Minibinder design against the chemoreceptor glutamine deamidase CheD

The site on CheD posed a mixed chemical problem. It consisted largely of loops, where backbone amides and carbonyls lay among nonpolar side chains and a few arginines. A binder had to cover the greasy patches while finding partners for the polar groups it shut away from water. The target was a probable CheD from a Chloroflexota bacterium, and the binder was a helical protein of 74 residues. All structures and binding outcomes described here were computed rather than measured.

Target sequence: MPRSAAARPVSLSGLKAPVVVGLGEAHALKAEPGVDAALVAYGLGSCVALCLWDAQARVAGMAHIVVPGEDPNGAPNPRFARSALPALVSVMRAYGSRGESRRLIARLVGGAQVLPMIDRNAFAPVGDANSLALREALADAGVTIHAQDLGGGSGRSVWFDPRDGGQVRVRAIGSDDRYL

Starting binder: MTEEEKKALRKKLEIIILKLYLFKNAYSQILWLIKYRPEYVSPEFAKNNKELIKKKIEEAKKELKETIEERDKV

Each design was made from, and compared with, the best one so far, called the reference. At first this was the starting binder.

Design 1. E14D + L22F + Y40R left predicted binding about the same, and the reference stayed. In the binder's first helix, the shorter Asp14 lost the salt bridge to target Arg171, while Phe22 kept only Gly43 of leucine's target partners Gly43, Val114 and Gly155. In the following loop, Arg40 traded tyrosine's broad packing for a hydrogen bond to the backbone of target Ala124. The lost contacts were apparently dispensable or compensated.

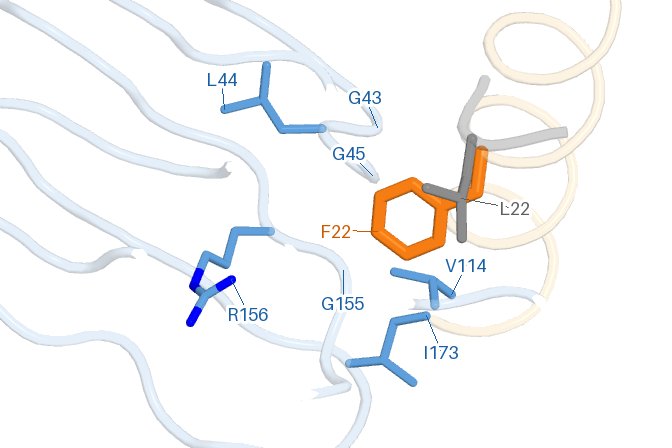
L22F near target Gly43, Val114 and Gly155, with the old side chain gray, the new one orange and target residues blue. Each close-up shows one of several predicted models, with close polar atoms joined by dashes; the description keeps to bonds found in a majority of the models.

Design 2. Y21F + L33M + R37D was predicted to weaken binding sharply and was dropped. In the first helix, Phe21 still lay against target Tyr42, and Met33 added target Val67 to its contact with Val126. Loop residue Arg37 had packed on target Val67 and hydrogen-bonded to the Pro68 backbone, whereas Asp37 touched Pro68 and bonded to the Gly69 backbone. Replacing a long cationic donor with a short acid beside backbone carbonyls was a plausible cause, though not an isolated one.

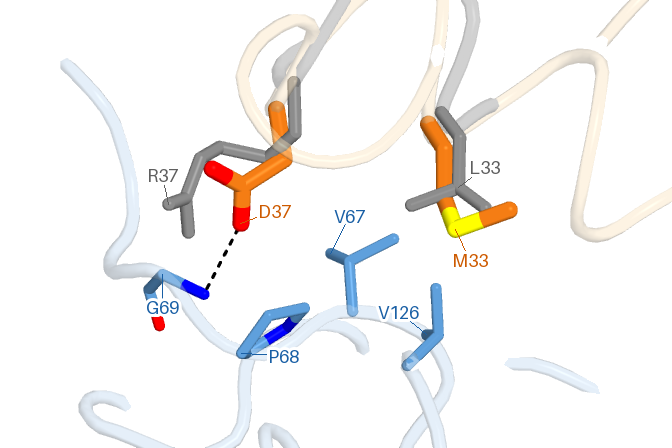
R37D and L33M with target Val67, Pro68, Gly69 and Val126.

Design 3. For E14S + N25W, the predicted effect was strongly negative. The model could not place this binder reliably, so its contacts were unknown. In the reference, Asn25 of the first helix touched target Leu23 and hydrogen-bonded to the backbone of target Tyr42 and Gly43, a snug polar setting that an indole would probably overfill. Ser14 gave up the charge that paired with target Arg171, but losing that bridge had been tolerated in design 1.

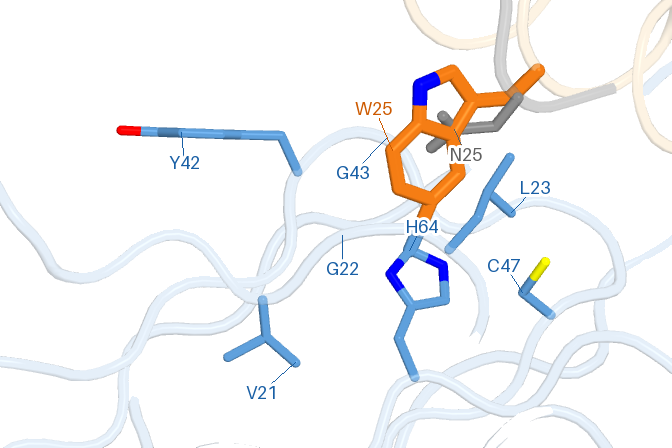
N25W with target Leu23, Tyr42, Gly43 and His64.

Design 4. L22I + S42F made no appreciable difference to predicted affinity and was not kept. Ile22 preserved leucine's contacts and also reached target Ile173. In the binder's loop, Ser42 had rested on target Phe123, while Phe42 only grazed Ala122. The aromatic ring seemed to find little surface to bury.

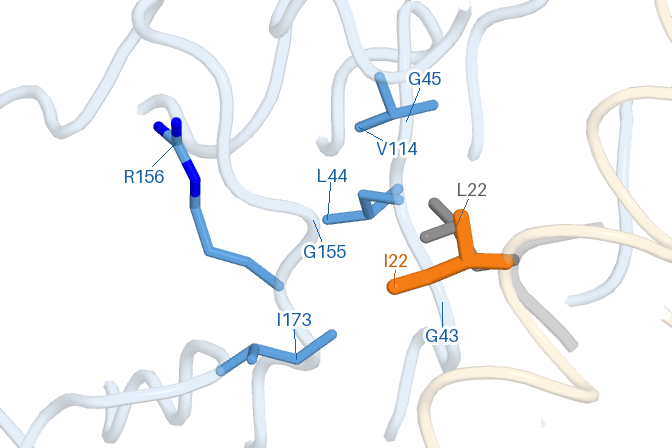
L22I with target Gly43, Val114, Gly155 and Ile173.

Design 5. E14Q + N25L was expected to reduce affinity, so the reference stood. Neutral Gln14 hardly reached target Arg171, and binder Tyr40 slipped off target Ala124. Leu25 still touched target Leu23 but could not hydrogen-bond to the Tyr42 and Gly43 backbone. Since leucine is close to asparagine in size, the result suggested that position 25 needed the amide's polarity as well as its shape.

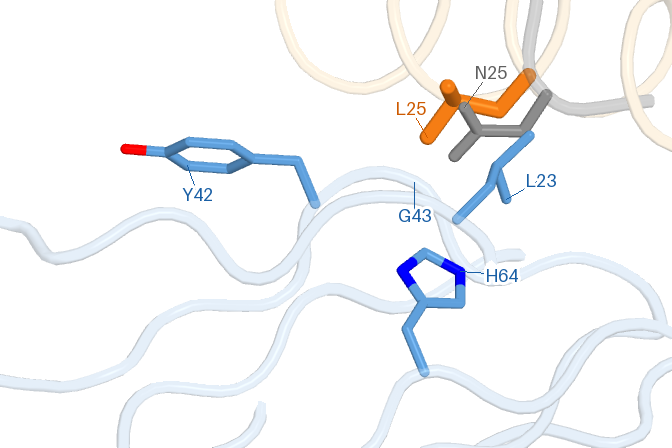
N25L with target Leu23, Tyr42 and Gly43.

Design 6. L18F + S28E + N49S was predicted to strengthen binding and became the reference. In the first helix, Leu18 had packed only on target Ile173, whereas Phe18 spread over Gly155 and Arg156 as well, and binder Leu22 left Gly155. A flat ring can lie close against the backbone that a glycine exposes, which may have helped. Glu28 made firmer contact with target Leu23 than serine had, and Ser49 in the second helix lost a faint touch on target Pro116 and Ile118. The three contributions could not be separated.

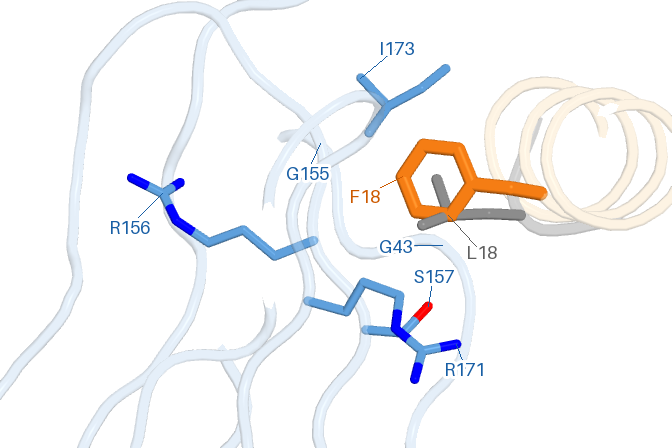
L18F with target Gly155, Arg156 and Ile173.

Design 7. The predicted effect of E28W + Y40H + I53L was negative, and the swaps were discarded. Trp28 and second-helix Leu53 kept their respective target partners, Leu23 and Leu115. His40 lost target Ala129 but gained packing and a backbone hydrogen bond at Ala124, while binder Arg37 came off target Val67. These contacts did not clearly explain the decline, as design 1 had tolerated a greater loss of packing at position 40.

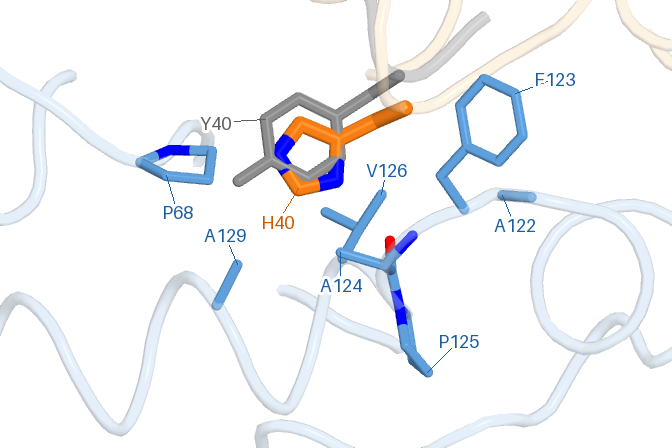
Y40H with target Pro68, Ala124, Val126 and Ala129.

Design 8. With A8L + L9K + Y21Q, predicted binding was essentially unchanged, as was the reference. Positions 8 and 9, early in the first helix, had no lasting contact with the target before or after. Gln21 packed on target Tyr42 as tyrosine had, suggesting that this contact did not need an aromatic ring.

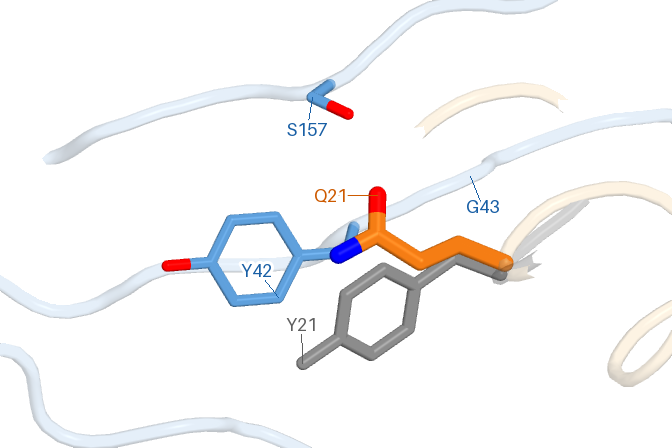
Y21Q with target Tyr42, Gly43 and Ser157.

Design 9. Y36H + R37K + I53H was expected to reduce affinity greatly and was set aside. Tyr36, at the end of the first helix, had packed on target Pro72 and Phe80, and the smaller His36 held neither. Lys37 moved to Phe80, abandoning target Val67 and the Pro68 backbone bond, so a positive charge alone did not reproduce arginine's contacts. His53 stayed on target Leu115, but binder Trp32, Leu33 and Tyr40 each lost a partner. This whole end of the interface appeared to have loosened.

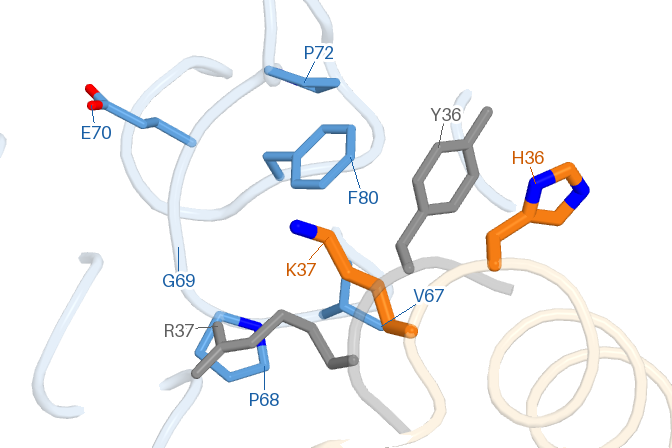
R37K and Y36H with target Val67, Pro68, Pro72 and Phe80.

Design 10. Y21S + N25T + R37I had a large negative predicted effect and was not carried forward. Ser21 was too short to do more than brush target Tyr42 and Gly43. Thr25 and Ile37 retained nonpolar contacts but lost their hydrogen bonds to the target backbone, at Tyr42 and Gly43 for the former and Pro68 for the latter. Packing seemed a poor substitute for those bonds, although the blame could not be apportioned.

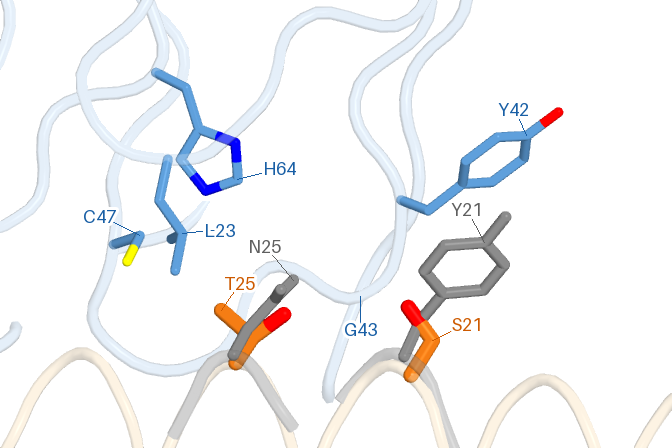
N25T and Y21S with target Leu23, Tyr42 and Gly43.

Design 11. A26G + S42E was expected to enhance affinity and became the new reference. Ser42 had by now no stable target contact, whereas Glu42 packed on target Ala122 and formed a backbone-to-backbone hydrogen bond with it. That bond did not use the carboxylate, so any benefit may have come from the loop's position. Gly26, in the first helix, lost a marginal contact with target Leu115. Binder Leu22 regained target Gly155, while the Glu14 salt bridge and the packing of binder Glu28 and Ile53 disappeared.

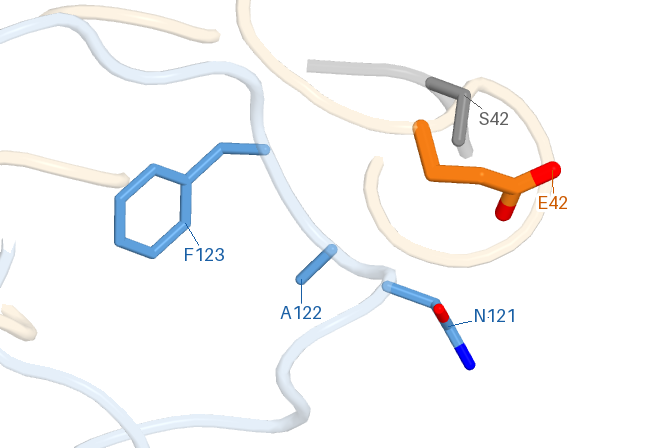
S42E with target Asn121, Ala122 and Phe123.

Design 12. F18E + Y36P was predicted to weaken binding severely, and the reference was retained. Glu18 gained a salt bridge to target Arg171 and touched Tyr42, but surrendered the ring's packing on target Gly155, Arg156, Ser157 and Ile173. Pro36 kept target Phe80 but lost Pro72, and proline, lacking a backbone NH, may have distorted the helix end. Binder Gln29 also stopped packing on target Ser46 and Cys47. The new ion pair evidently did not offset these losses.

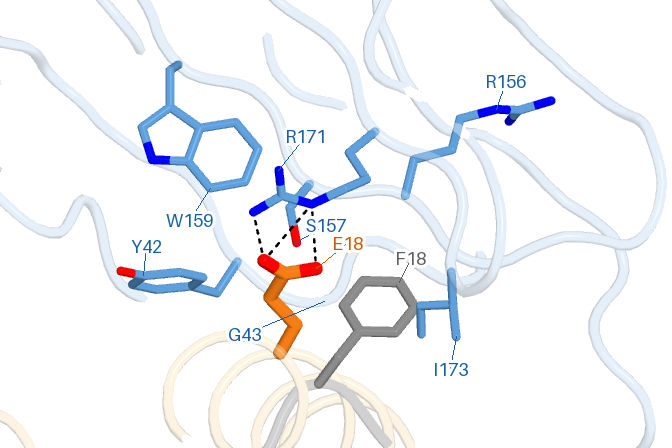
F18E with target Tyr42, Arg156, Ser157, Arg171 and Ile173.

Design 13. The predicted effect of F23W + W32D + E42W was neutral, and the swaps were not adopted. Binder position 23 stayed clear of the target. In the first helix, Asp32 kept tryptophan's contacts with target Val66 and Arg79 and added a salt bridge to the latter, perhaps compensating for its smaller surface. Trp42 preserved the packing and backbone bond at target Ala122, consistent with a bond that did not depend on glutamate.

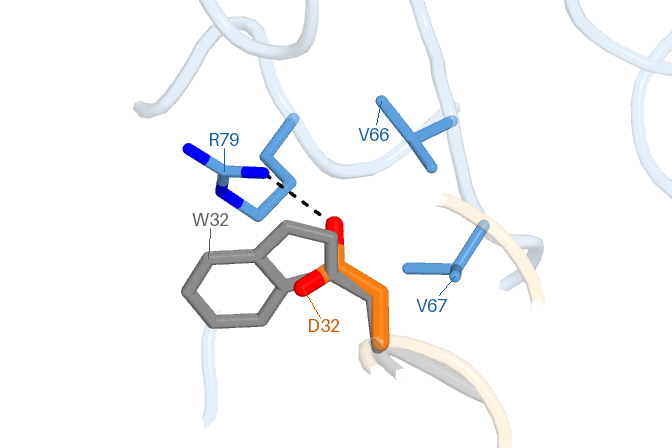
W32D with target Val66, Val67 and Arg79.

Design 14. For K12Y + Y21Q + G26A, the predicted effect was positive, and this design took over as the reference. Position 12 remained away from the target, and Gln21 kept the contact with target Tyr42. Unlike glycine, the restored Ala26 packed on target Ile118. Nearby, binder Phe23 engaged target Met117 and Ile118, and binder Ile30 reached target Leu115. Alanine's methyl group and helix preference may have supported this nonpolar cluster, although no design tested that swap alone.

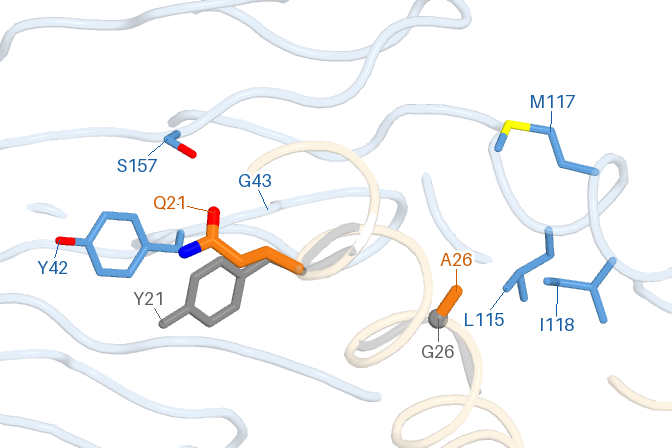
Y21Q and G26A with target Tyr42, Leu115, Met117 and Ile118.

Design 15. E28A + V41N was predicted to weaken binding and was dropped. Position 28 only skimmed target Leu23 in either form. Val41 in the binder's loop had packed on target Phe123, a contact that polar Asn41 did not sustain. Binder Phe23 shifted from target Met117 and Ile118 to Leu115, and binder Tyr27 lost Ile118. Despite a new backbone hydrogen bond between binder Glu39 and target Arg120, the nonpolar cluster seemed less well formed.

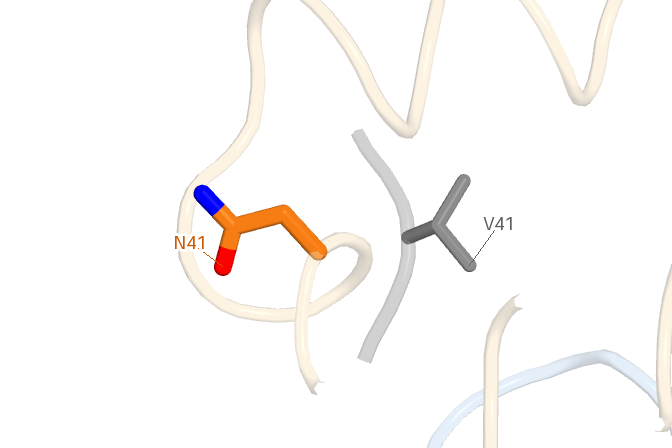
V41N, with the old binder laid onto the new pose and no target residue close enough to be drawn.

Design 16. F18W + L22Y + F45Y was expected to lower affinity and was not kept. Trp18 held target Ile173 but exchanged Gly155 and Arg156 for Arg171. Tyr22 hydrogen-bonded to the target backbone at Gly155 and Arg156 while losing Met117. In the second helix, Tyr45 bonded to target Asp119 and touched Asn121, but left Ala122 and Phe123. Binder Lys19 and Phe23 lost packing too. The bulkier, more polar side chains may have cost more in fit than their hydrogen bonds returned.

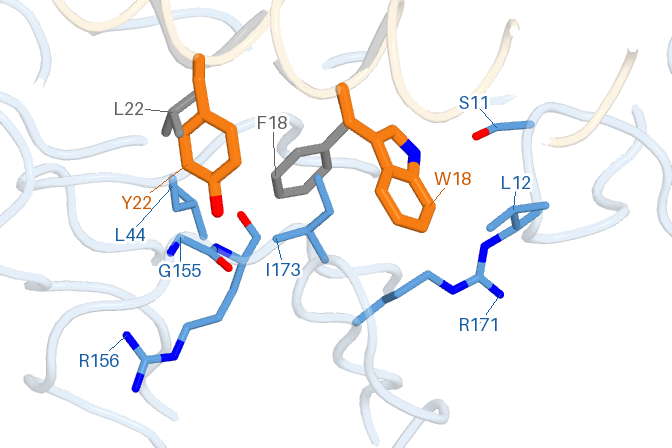
L22Y and F18W with target Gly155, Arg156, Arg171 and Ile173.

Design 17. L33F + E42L had a negative predicted effect, leaving the reference in place. Phe33 added target Pro68 and Phe123 to leucine's partners Val67 and Val126, and Leu42 kept both interactions with target Ala122. The contacts did not account for the result, though crowding by the ring was one possibility.

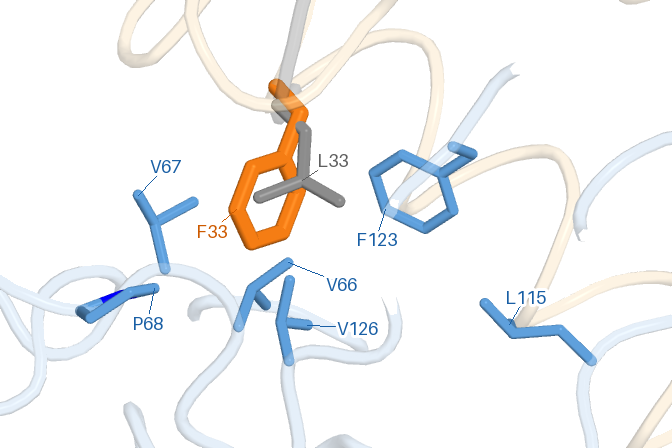
L33F with target Val67, Pro68, Phe123 and Val126.

Design 18. Q21E + A26K + R37A was expected to reduce affinity and was discarded. Glu21 still packed on target Tyr42. The long, charged Lys26 lay on target Pro116 instead of Ile118, and binder Phe23 and Ile30 lost the contacts gained in design 14. Ala37 could not make arginine's hydrogen bond to the target Pro68 backbone and scarcely reached Val67. Either disruption could have explained the decline.

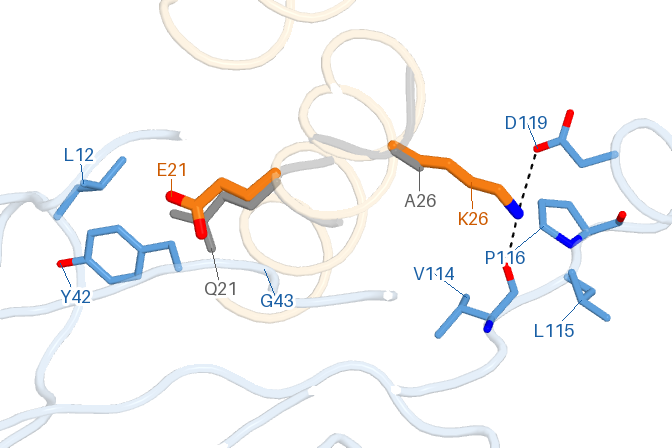
A26K and Q21E with target Tyr42, Leu115 and Pro116.

Design 14 was the best overall, with a confidently modelled interface and much stronger predicted binding than the start. It carried K12Y + L18F + Y21Q + S28E + S42E + N49S.

Final binder: MTEEEKKALRKYLEIIIFKLQLFKNAYEQILWLIKYRPEYVEPEFAKNSKELIKKKIEEAKKELKETIEERDKV

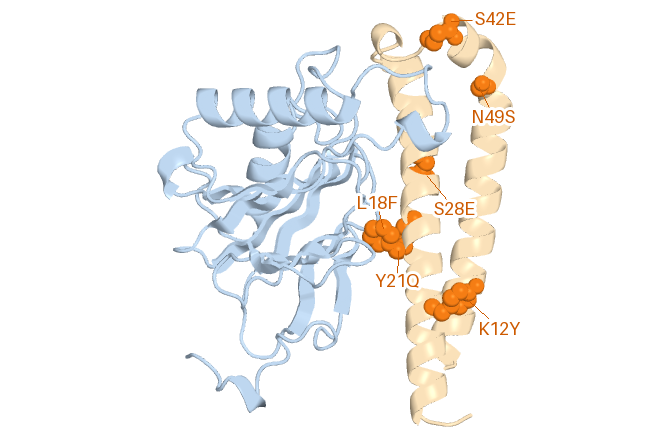
The final complex, with the target pale blue, the binder pale orange and the side chains that differ from the start as orange spheres.

The predictions favored a binder that paired with this target's exposed backbone. Asn25 bonded to target Tyr42 and Gly43, Arg37 to target Pro68, and Gln29, which was never swapped, to target Ser46 and Val66. Every design that replaced Asn25 or Arg37 fared worse, though always alongside other swaps. The binder's loop added backbone bonds from positions 40 and 42 to target Ala124 and Ala122.

Around these polar contacts, the predictions favored well-fitted nonpolar side chains: Phe18 over target Gly155, Arg156 and Ile173, a medium aliphatic residue at 22, Leu33 on target Val67 and Val126, and Tyr36 on target Pro72 and Phe80. A small residue at 26 left room for binder Phe23, Tyr27 and Ile30 along the target's stretch from Leu115 to Ile118, while binder Val41 and Phe45 covered target Phe123. Position 21 accepted tyrosine or glutamine, and positions 32, 40 and 42 showed some latitude. The predictions argued against trading packing for a salt bridge to target Arg171, putting charge or polarity into the nonpolar cluster, and enlarging side chains that already fitted.